# Fitting a helical minibinder to a NIL domain

The starting design was a 69-residue minibinder that laid two helices across the strands and adjoining loops of a NIL domain-containing protein from Holdemania massiliensis.

Target sequence: MAKMSLCRRGASLPQTRIWIQHQLLQIDDRLRKAEEFSSENAWLVVYAHEFTPATILLETLTVSLRYDGDLLIVQALSASSQNVQLTIRFACDVGNVQALRQALETQGFTFYREEQETH

Starting binder sequence: SLEKALKRIEKGLKPIHKKVNDFAQDILDEKEKAGDEGFDKKKAEKRIKKYLKKVMKEIREMVRKIMAS

Modelled complex:
Amino acid sequence: MAKMSLCRRGASLPQTRIWIQHQLLQIDDRLRKAEEFSSENAWLVVYAHEFTPATILLETLTVSLRYDGDLLIVQALSASSQNVQLTIRFACDVGNVQALRQALETQGFTFYREEQETH
Amino acid sequence: SLEKALKRIEKGLKPIHKKVNDFAQDILDEKEKAGDEGFDKKKAEKRIKKYLKKVMKEIREMVRKIMAS
Repeated sequence: MAKMSLCRRGASLPQTRIWIQHQLLQIDDRLRKAEEFSSENAWLVVYAHEFTPATILLETLTVSLRYDGDLLIVQALSASSQNVQLTIRFACDVGNVQALRQALETQGFTFYREEQETH
Repeated sequence: SLEKALKRIEKGLKPIHKKVNDFAQDILDEKEKAGDEGFDKKKAEKRIKKYLKKVMKEIREMVRKIMAS
């Protein structure tokens, strides 16, 4: 399971939502919206891969946008129903969270969390 | 809050992913017992498609319930 949290001050939620959806189609065009919610200050979508008869593997990607003041927060979570014996043929290793993270970083998004980690 | 909704969606997805894994294991076990010639691929494909529709509906209903609360 992969997670990310990024943020950008002054970013537009509607523009970022549209941009993210376009990026996700380029990253993985097999994603289908299972559910989506939108309001003035928040957006949340759950995508799922439709698995094929040849491979029974569910992959989900949840993406959210929310404001905290003028800070736009992007959070994403991916999960798969992985069983090593069932995924001997490569599961779709799309790294959707990492690909989306890299794309958002080109748009000026940076790491977000409540408390900073220290090494 | 949206942050609470994300945590609830994550928790709700875990058992759904487990069910899909268990279903896939059941299909694999049936194929192994029947052997290549005894395994009805077309019947299995119909079961898989039906199960996928059920899973997508379950995800949709779970997310709707979380977002409505």

All structures and binding effects here were model predictions, and experiments might show something different.

On the binder's first helix, Leu2, Leu6 and Ile9 gathered around target Leu44, while Glu3 and Glu10 formed salt bridges with target Arg66 and Lys3. Binder His17 hydrogen-bonded to target Thr60 and nearby backbone. The second helix ran from the target loop bearing Phe51, Ile56 and Leu58 to the strand bearing Ala34, Glu35 and Phe37. Each variant was made from, and compared with, the best design so far, called the working design.

## 1. L2M and M56I

The variant carrying L2M and M56I ranked higher and became the working design. Binder Met2 kept leucine's contacts with target Leu44, Ser64 and Arg66. On the second helix, binder residue 56 exchanged target Ala34 and Ala48 for Phe51. Either a flexible methionine or isoleucine against an aromatic ring may have improved the fit.

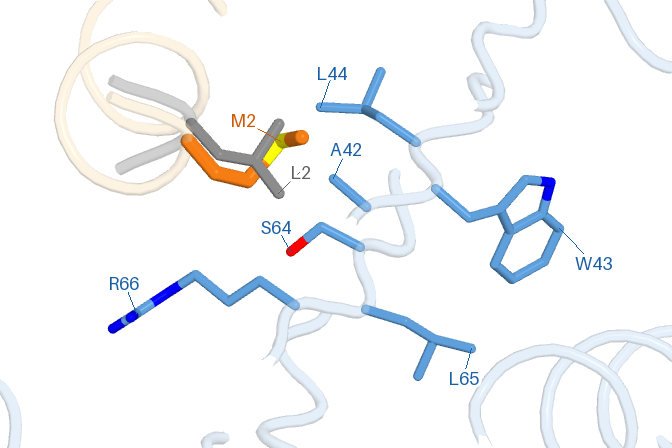
L2M is shown with the old side chain in gray, the new one in orange, and target residues including Leu44, Ser64 and Arg66 in blue. Only one of the repeated predictions is pictured each time, with dashes for its possible hydrogen bonds; the description keeps to bonds found in a majority of the models.

## 2. L52V and M67W

Together, L52V and M67W ranked lower. Binder Val52 still touched target Phe51, and Trp67, near the binder's end, added target Leu44 to its contact with Phe37. The ring's wider reach brought no net benefit, perhaps because it fitted awkwardly or because the shorter valine covered less surface.

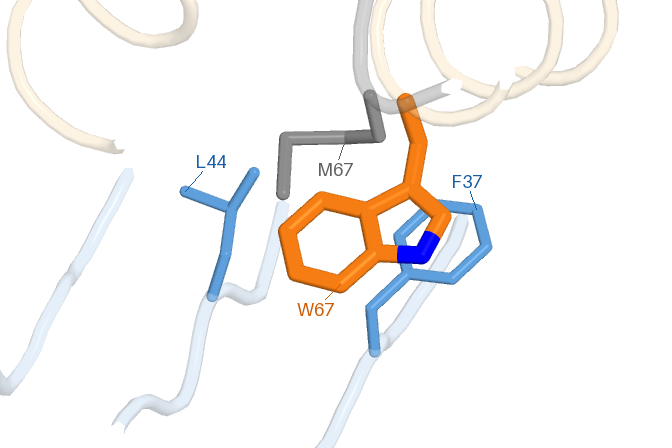
M67W is shown beside target Phe37 and Leu44.

## 3. K4N and N21T

K4N with N21T left the ranking about the same, so neither was kept. Binder residue 4 had no steady target contact in either form. Binder Asn21 had rested against target Ser81 and Gln82, hydrogen-bonding to the latter's backbone, whereas threonine only grazed that loop. The bond therefore seemed dispensable.

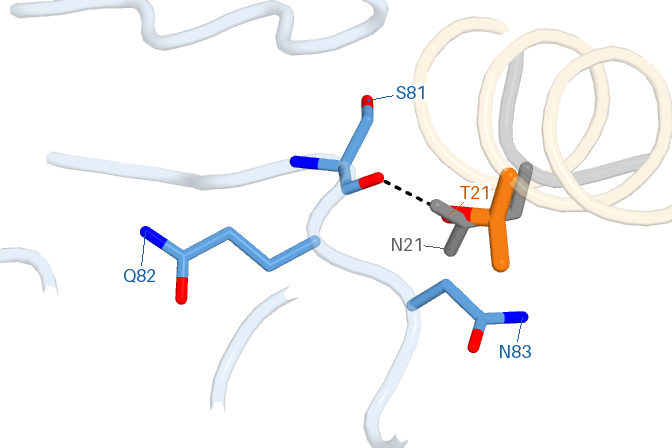
N21T appears with target Ser81, Gln82 and Asn83.

## 4. L13A, I16L, N21Q and L52S

Combining L13A, I16L, N21Q and L52S gave a variant that ranked far lower. Binder Ala13 no longer reached target Thr60, Gln21 let go of target Ser81 and Gln82, and residue 16 still only brushed target Leu58. Binder Ser52 stayed against target Phe51 and hydrogen-bonded to its backbone. Losing the leucines at 13 and 52 plausibly cost more nonpolar packing than that bond could repay.

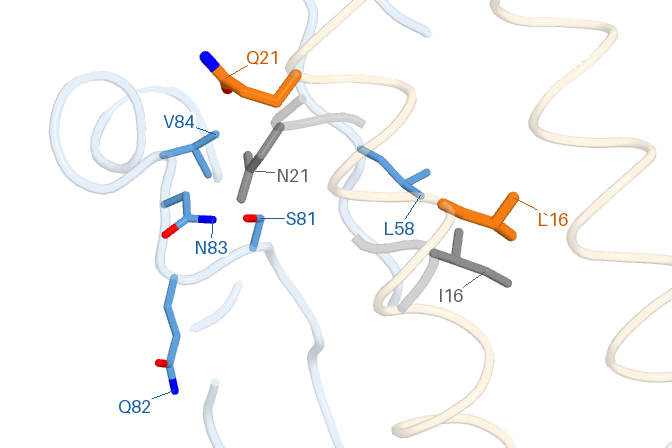
N21Q and I16L are drawn with target Leu58 and Ser81 through Val84.

## 5. L6Y and L13R

With L6Y and L13R, the design ranked far lower. The binder's original leucines had touched target Gln75 and Thr60, respectively. The variant could not be placed reliably on the target, so its contacts were unknown. A bulky ring or a charged group may have been hard to accommodate between helix and strands.

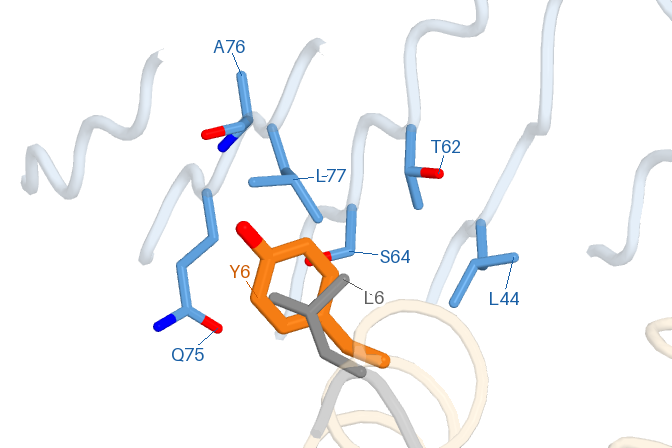
L6Y is shown near target Leu44, Ser64, Gln75 and Leu77.

## 6. L6V, L52I, I56Q and R60M

The edits L6V, L52I, I56Q and R60M ranked far lower as a set, and the binder's placement became uncertain. Previously, binder Leu6 had met target Gln75, binder Leu52 and Ile56 had shared target Phe51, and binder Arg60 had hydrogen-bonded to the backbone of target Ala34. Methionine's side chain cannot donate that bond, although altered branching or the polar glutamine could also have been responsible.

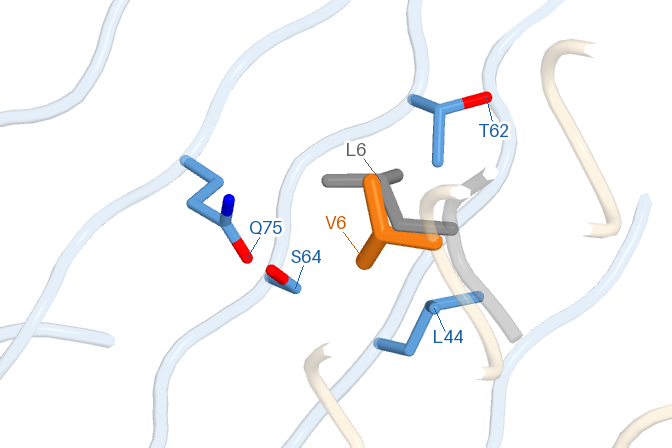
L6V appears with target Leu44, Thr62, Ser64 and Gln75.

## 7. L52R and V63L

Pairing L52R with V63L produced a lower rank. Binder Arg52 kept target Phe51 and gained a salt bridge to target Glu50, while binder Leu63 met target Glu35, Phe37 and Val46, just as valine had. Exposed salt bridges often yield little because water competes for both charges, and the larger leucine found no new partner.

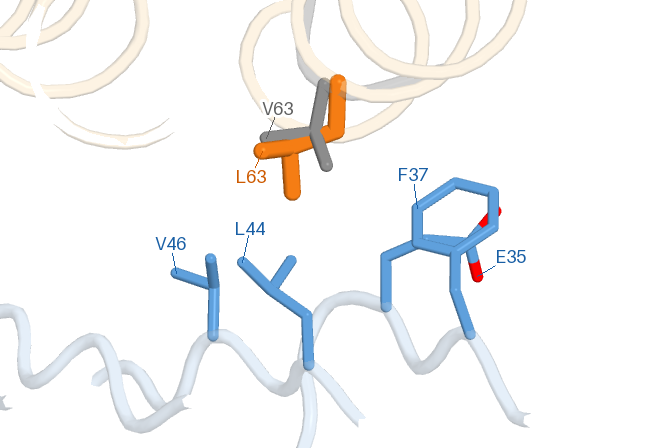
V63L is drawn among target Glu35, Phe37, Leu44 and Val46.

## 8. I9L, E10D, R60L and R64K

A variant with I9L, E10D, R60L and R64K ranked far lower and had no dependable bound arrangement. In the working design, binder Ile9 touched target Leu44, and binder Glu10 and Arg64 paired with target Lys3 and Glu35. Aspartate and lysine preserved those charges but shortened their reach, which may have mattered. Leucine at binder position 60 also removed the group that bonded to target Ala34.

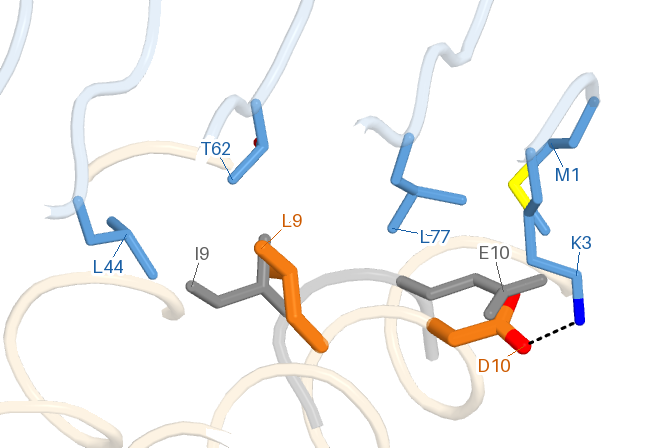
E10D and I9L are shown with target Met1, Lys3, Leu44 and Leu77.

## 9. L13M, N21G, K49I and R64L

L13M, N21G, K49I and R64L together ranked lower. Binder Met13 retained target Thr60, but Gly21 and Ile49 only skimmed target Ser81 and Pro53, which their predecessors had touched steadily. Binder Leu64 lay against target Glu35 and Phe37 without arginine's salt bridge to Glu35. That loss, or glycine's tendency to loosen a helix, could explain the decline.

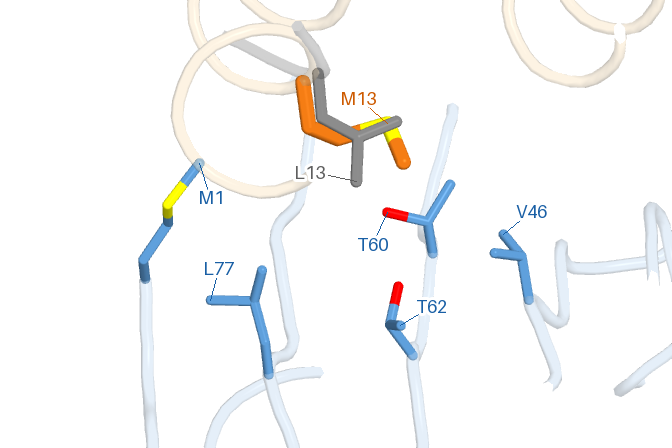
L13M appears near target Val46, Thr60, Thr62 and Leu77.

## 10. R60E and V63Y

After R60E and V63Y, the rank was far lower. Binder Glu60 lost the hydrogen bond to target Ala34 and brought negative charge close to target Glu35, a likely source of repulsion. Binder Tyr63 left target Phe37, reached Leu44 and hydrogen-bonded to target Thr62. Meanwhile, binder Ile59 lost target Leu58, suggesting that the helix had shifted.

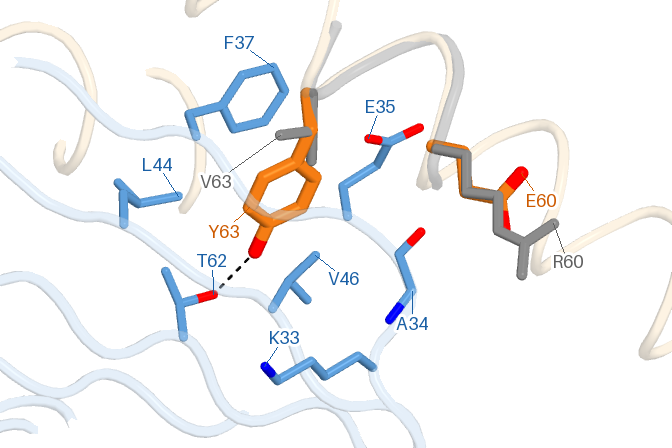
V63Y and R60E are drawn with target Ala34, Glu35, Leu44, Val46 and Thr62.

## 11. K14R and V20L

The K14R and V20L variant ranked far lower. Binder Arg14 largely lost lysine's contact with target Met1, while binder Leu20 kept valine's partners, target Leu58 and Ser81. Elsewhere, binder His17, Phe23 and Ile59 lost target Glu59, Ile56 and Leu58, respectively. The longer side chain at 20 may have propped the surfaces apart, though it was not tested alone.

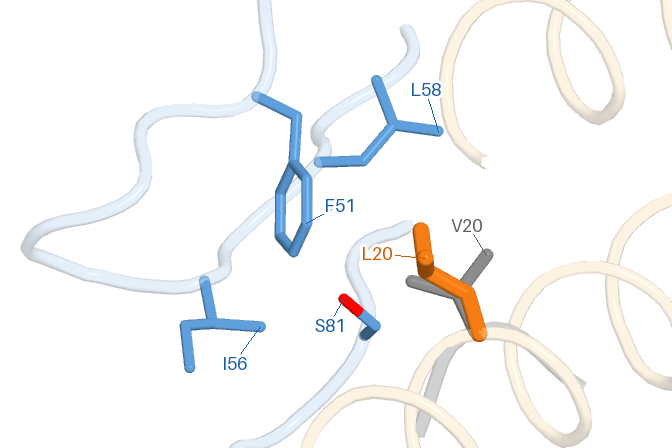
V20L is shown among target Phe51, Ile56, Leu58 and Ser81.

## 12. V20A and L28F

V20A and L28F ranked about level with the working design and were not adopted. Binder Ala20 kept target Leu58 but lost Ser81. Farther along the helix, Phe28 settled against target Gln85 and Leu86, where leucine had made only glancing contact. Either both edits mattered little, or a gain offset a loss.

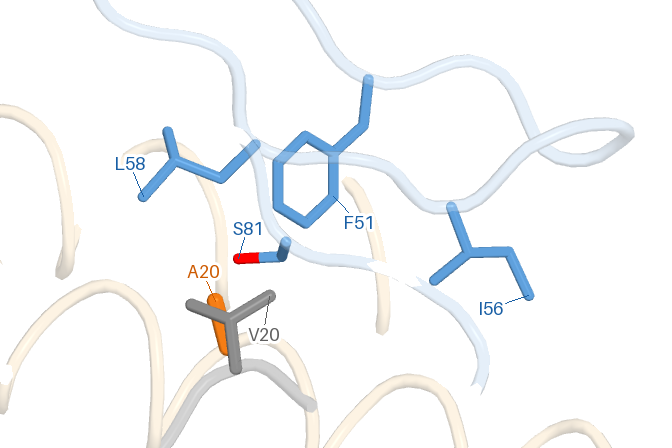
V20A is shown among target Phe51, Ile56, Leu58 and Ser81.

## 13. V63W and R64L

Introducing V63W and R64L lowered the rank. Binder Trp63 added target Glu36 and Leu44 to valine's contacts, but binder Leu64 lost the salt bridge to target Glu35 and had no steady partner. Leucine, tyrosine and tryptophan at 63 had now all appeared in lower-ranking variants, suggesting limited room, although each came with another edit.

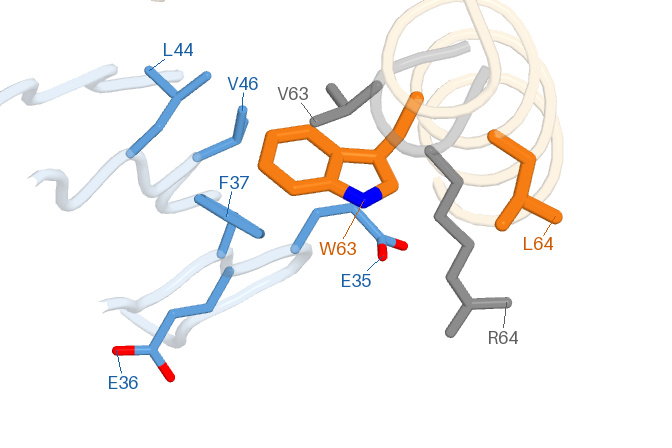
V63W and R64L appear with target Glu35, Glu36, Phe37, Leu44 and Val46.

## 14. R8K, I48T, K49T and L52M

With R8K, I48T, K49T and L52M, the variant ranked higher, and all four edits entered the working design. Binder Met52 kept target Phe51 and also reached Leu58, while binder Thr48 kept target Ile56 and added Phe51. Binder Thr49 only brushed target Pro53, where lysine had rested, and residue 8 remained without a steady contact. Methionine's flexible, nonpolar chain plausibly suited this hydrophobic loop, but its contribution was not isolated.

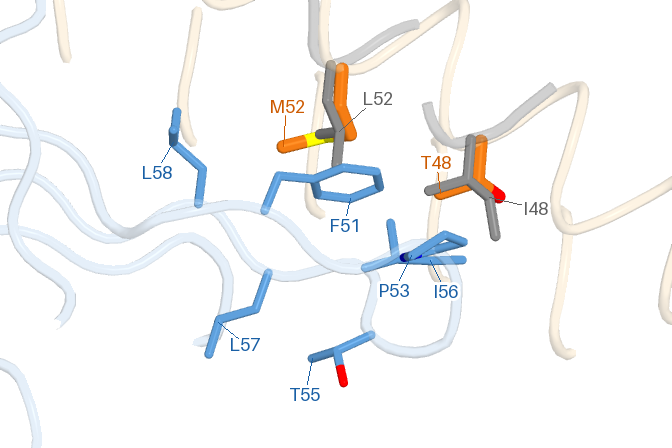
I48T and L52M are drawn beside target Phe51, Pro53, Ile56 and Leu58.

## 15. I16Y and H17K

The ranking hardly moved with I16Y and H17K, and the working design was retained. Binder Tyr16, like isoleucine, scarcely met target Leu58. Binder Lys17 gave up histidine's hydrogen bonds to target Thr60 and the backbone of Leu58 and Ser81, lying against target Met1, Ala79 and Ser80. That polar network apparently mattered less than its appearance suggested, perhaps because burying polar groups has its own cost.

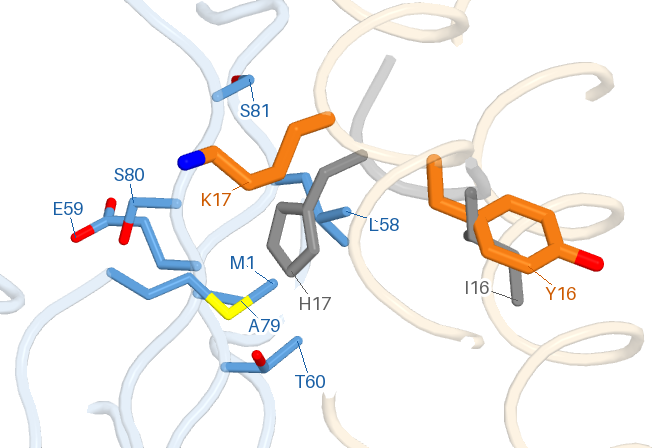
H17K and I16Y are shown with target Met1, Leu58, Thr60, Ala79, Ser80 and Ser81.

## 16. D22K and I66V

D22K plus I66V ranked higher, and both were carried forward. Neither binder position touched the target steadily before or after, although binder Asn21 gained a hydrogen bond to the backbone of target Ser81. Direct contacts did not explain the improvement, which may have arisen within the binder's helices.

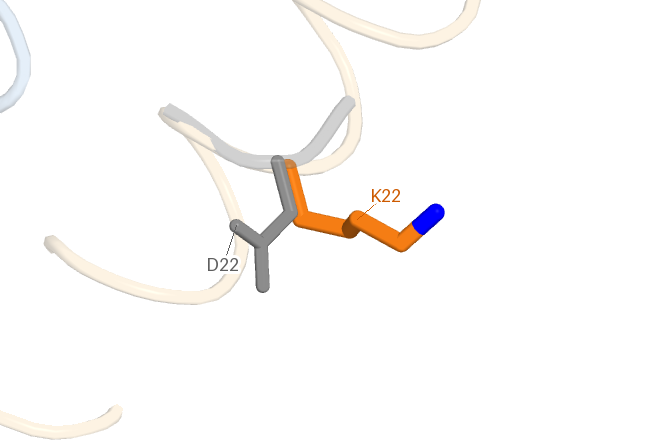
D22K is shown with no target residue close enough to draw.

## 17. D26E and Y51F

The variant bearing D26E and Y51F ranked lower. Neither the old nor the new side chains had steady target contacts, yet binder His17 and Asn21 lost their hydrogen bonds to the backbone of target Ala79 and Ser81. Since similar losses had been tolerated earlier, the cause remained unclear.

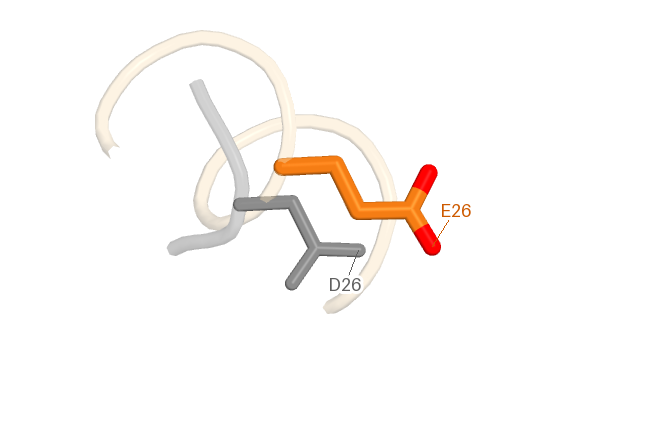
D26E appears without any target residue near enough to include.

## 18. T48L and M67V

T48L and M67V together ranked far lower. Binder Leu48 touched target Phe51, Pro53 and Ile56, whereas threonine in the working design touched only Ile56. Binder Val67 stayed against target Phe37. Elsewhere, binder His17 changed backbone partners, Met2 lost target Ser64, and Glu3 lost its salt bridge with target Arg66. These scattered changes suggested that the binder had settled less favorably overall.

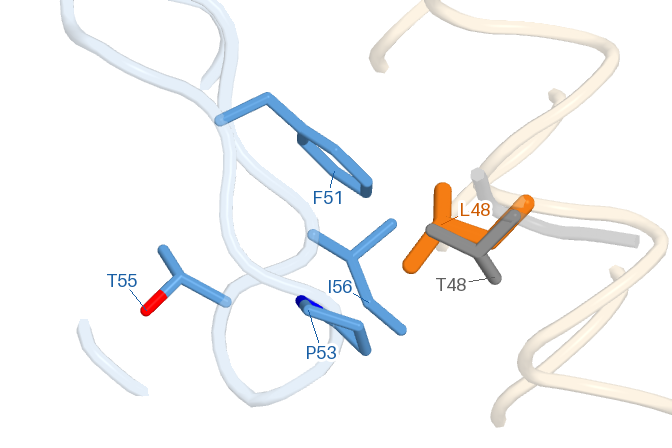
T48L is drawn beside target Phe51, Pro53, Thr55 and Ile56.

## The final design and what the target wanted

Variant 16 was the best overall and ranked far higher than the start. It carried L2M, R8K, D22K, I48T, K49T, L52M, M56I and I66V.

Final binder sequence: SMEKALKKIEKGLKPIHKKVNKFAQDILDEKEKAGDEGFDKKKAEKRTTKYMKKVIKEIREMVRKVMAS

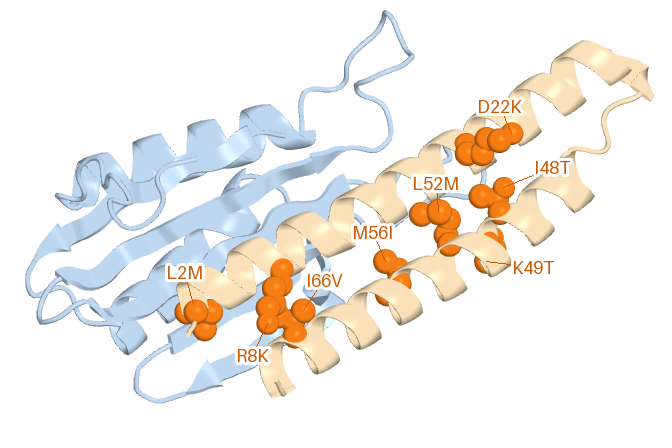
The whole final complex is shown with the target in pale blue, the binder in pale orange, and side chains that differ from the start as orange spheres.

Because edits always came in groups, the preferences at single positions remained inferences. On the binder's first helix, the predictions favored medium-sized nonpolar side chains against the target's strands: Met2 and Ile9 at target Leu44, and Leu6 at target Gln75. Every variant replacing binder Leu13 ranked lower, although it had no steady contact in the final model. Binder Glu3 and Glu10 complemented target Arg66 and Lys3.

At the target loop containing Phe51, Ile56 and Leu58, the predictions favored a binder with a small residue at 20, threonine at 48 and flexible methionine at 52. Near target Ala34, Glu35 and Phe37, they favored binder Arg60 as a hydrogen-bond donor, compact Val63, Arg64 for the salt bridge, and Met67 against the aromatic ring. The hydrogen bonds from binder positions 17 and 21 appeared more negotiable.

For predicted binding, the things to avoid were extra bulk at binder positions 20 and 63, negative charge beside target Glu35, loss of the arginines at 60 and 64, and polar or beta-branched residues at 52. The predictions favored side chains that fitted the available space over those that merely touched more of the target.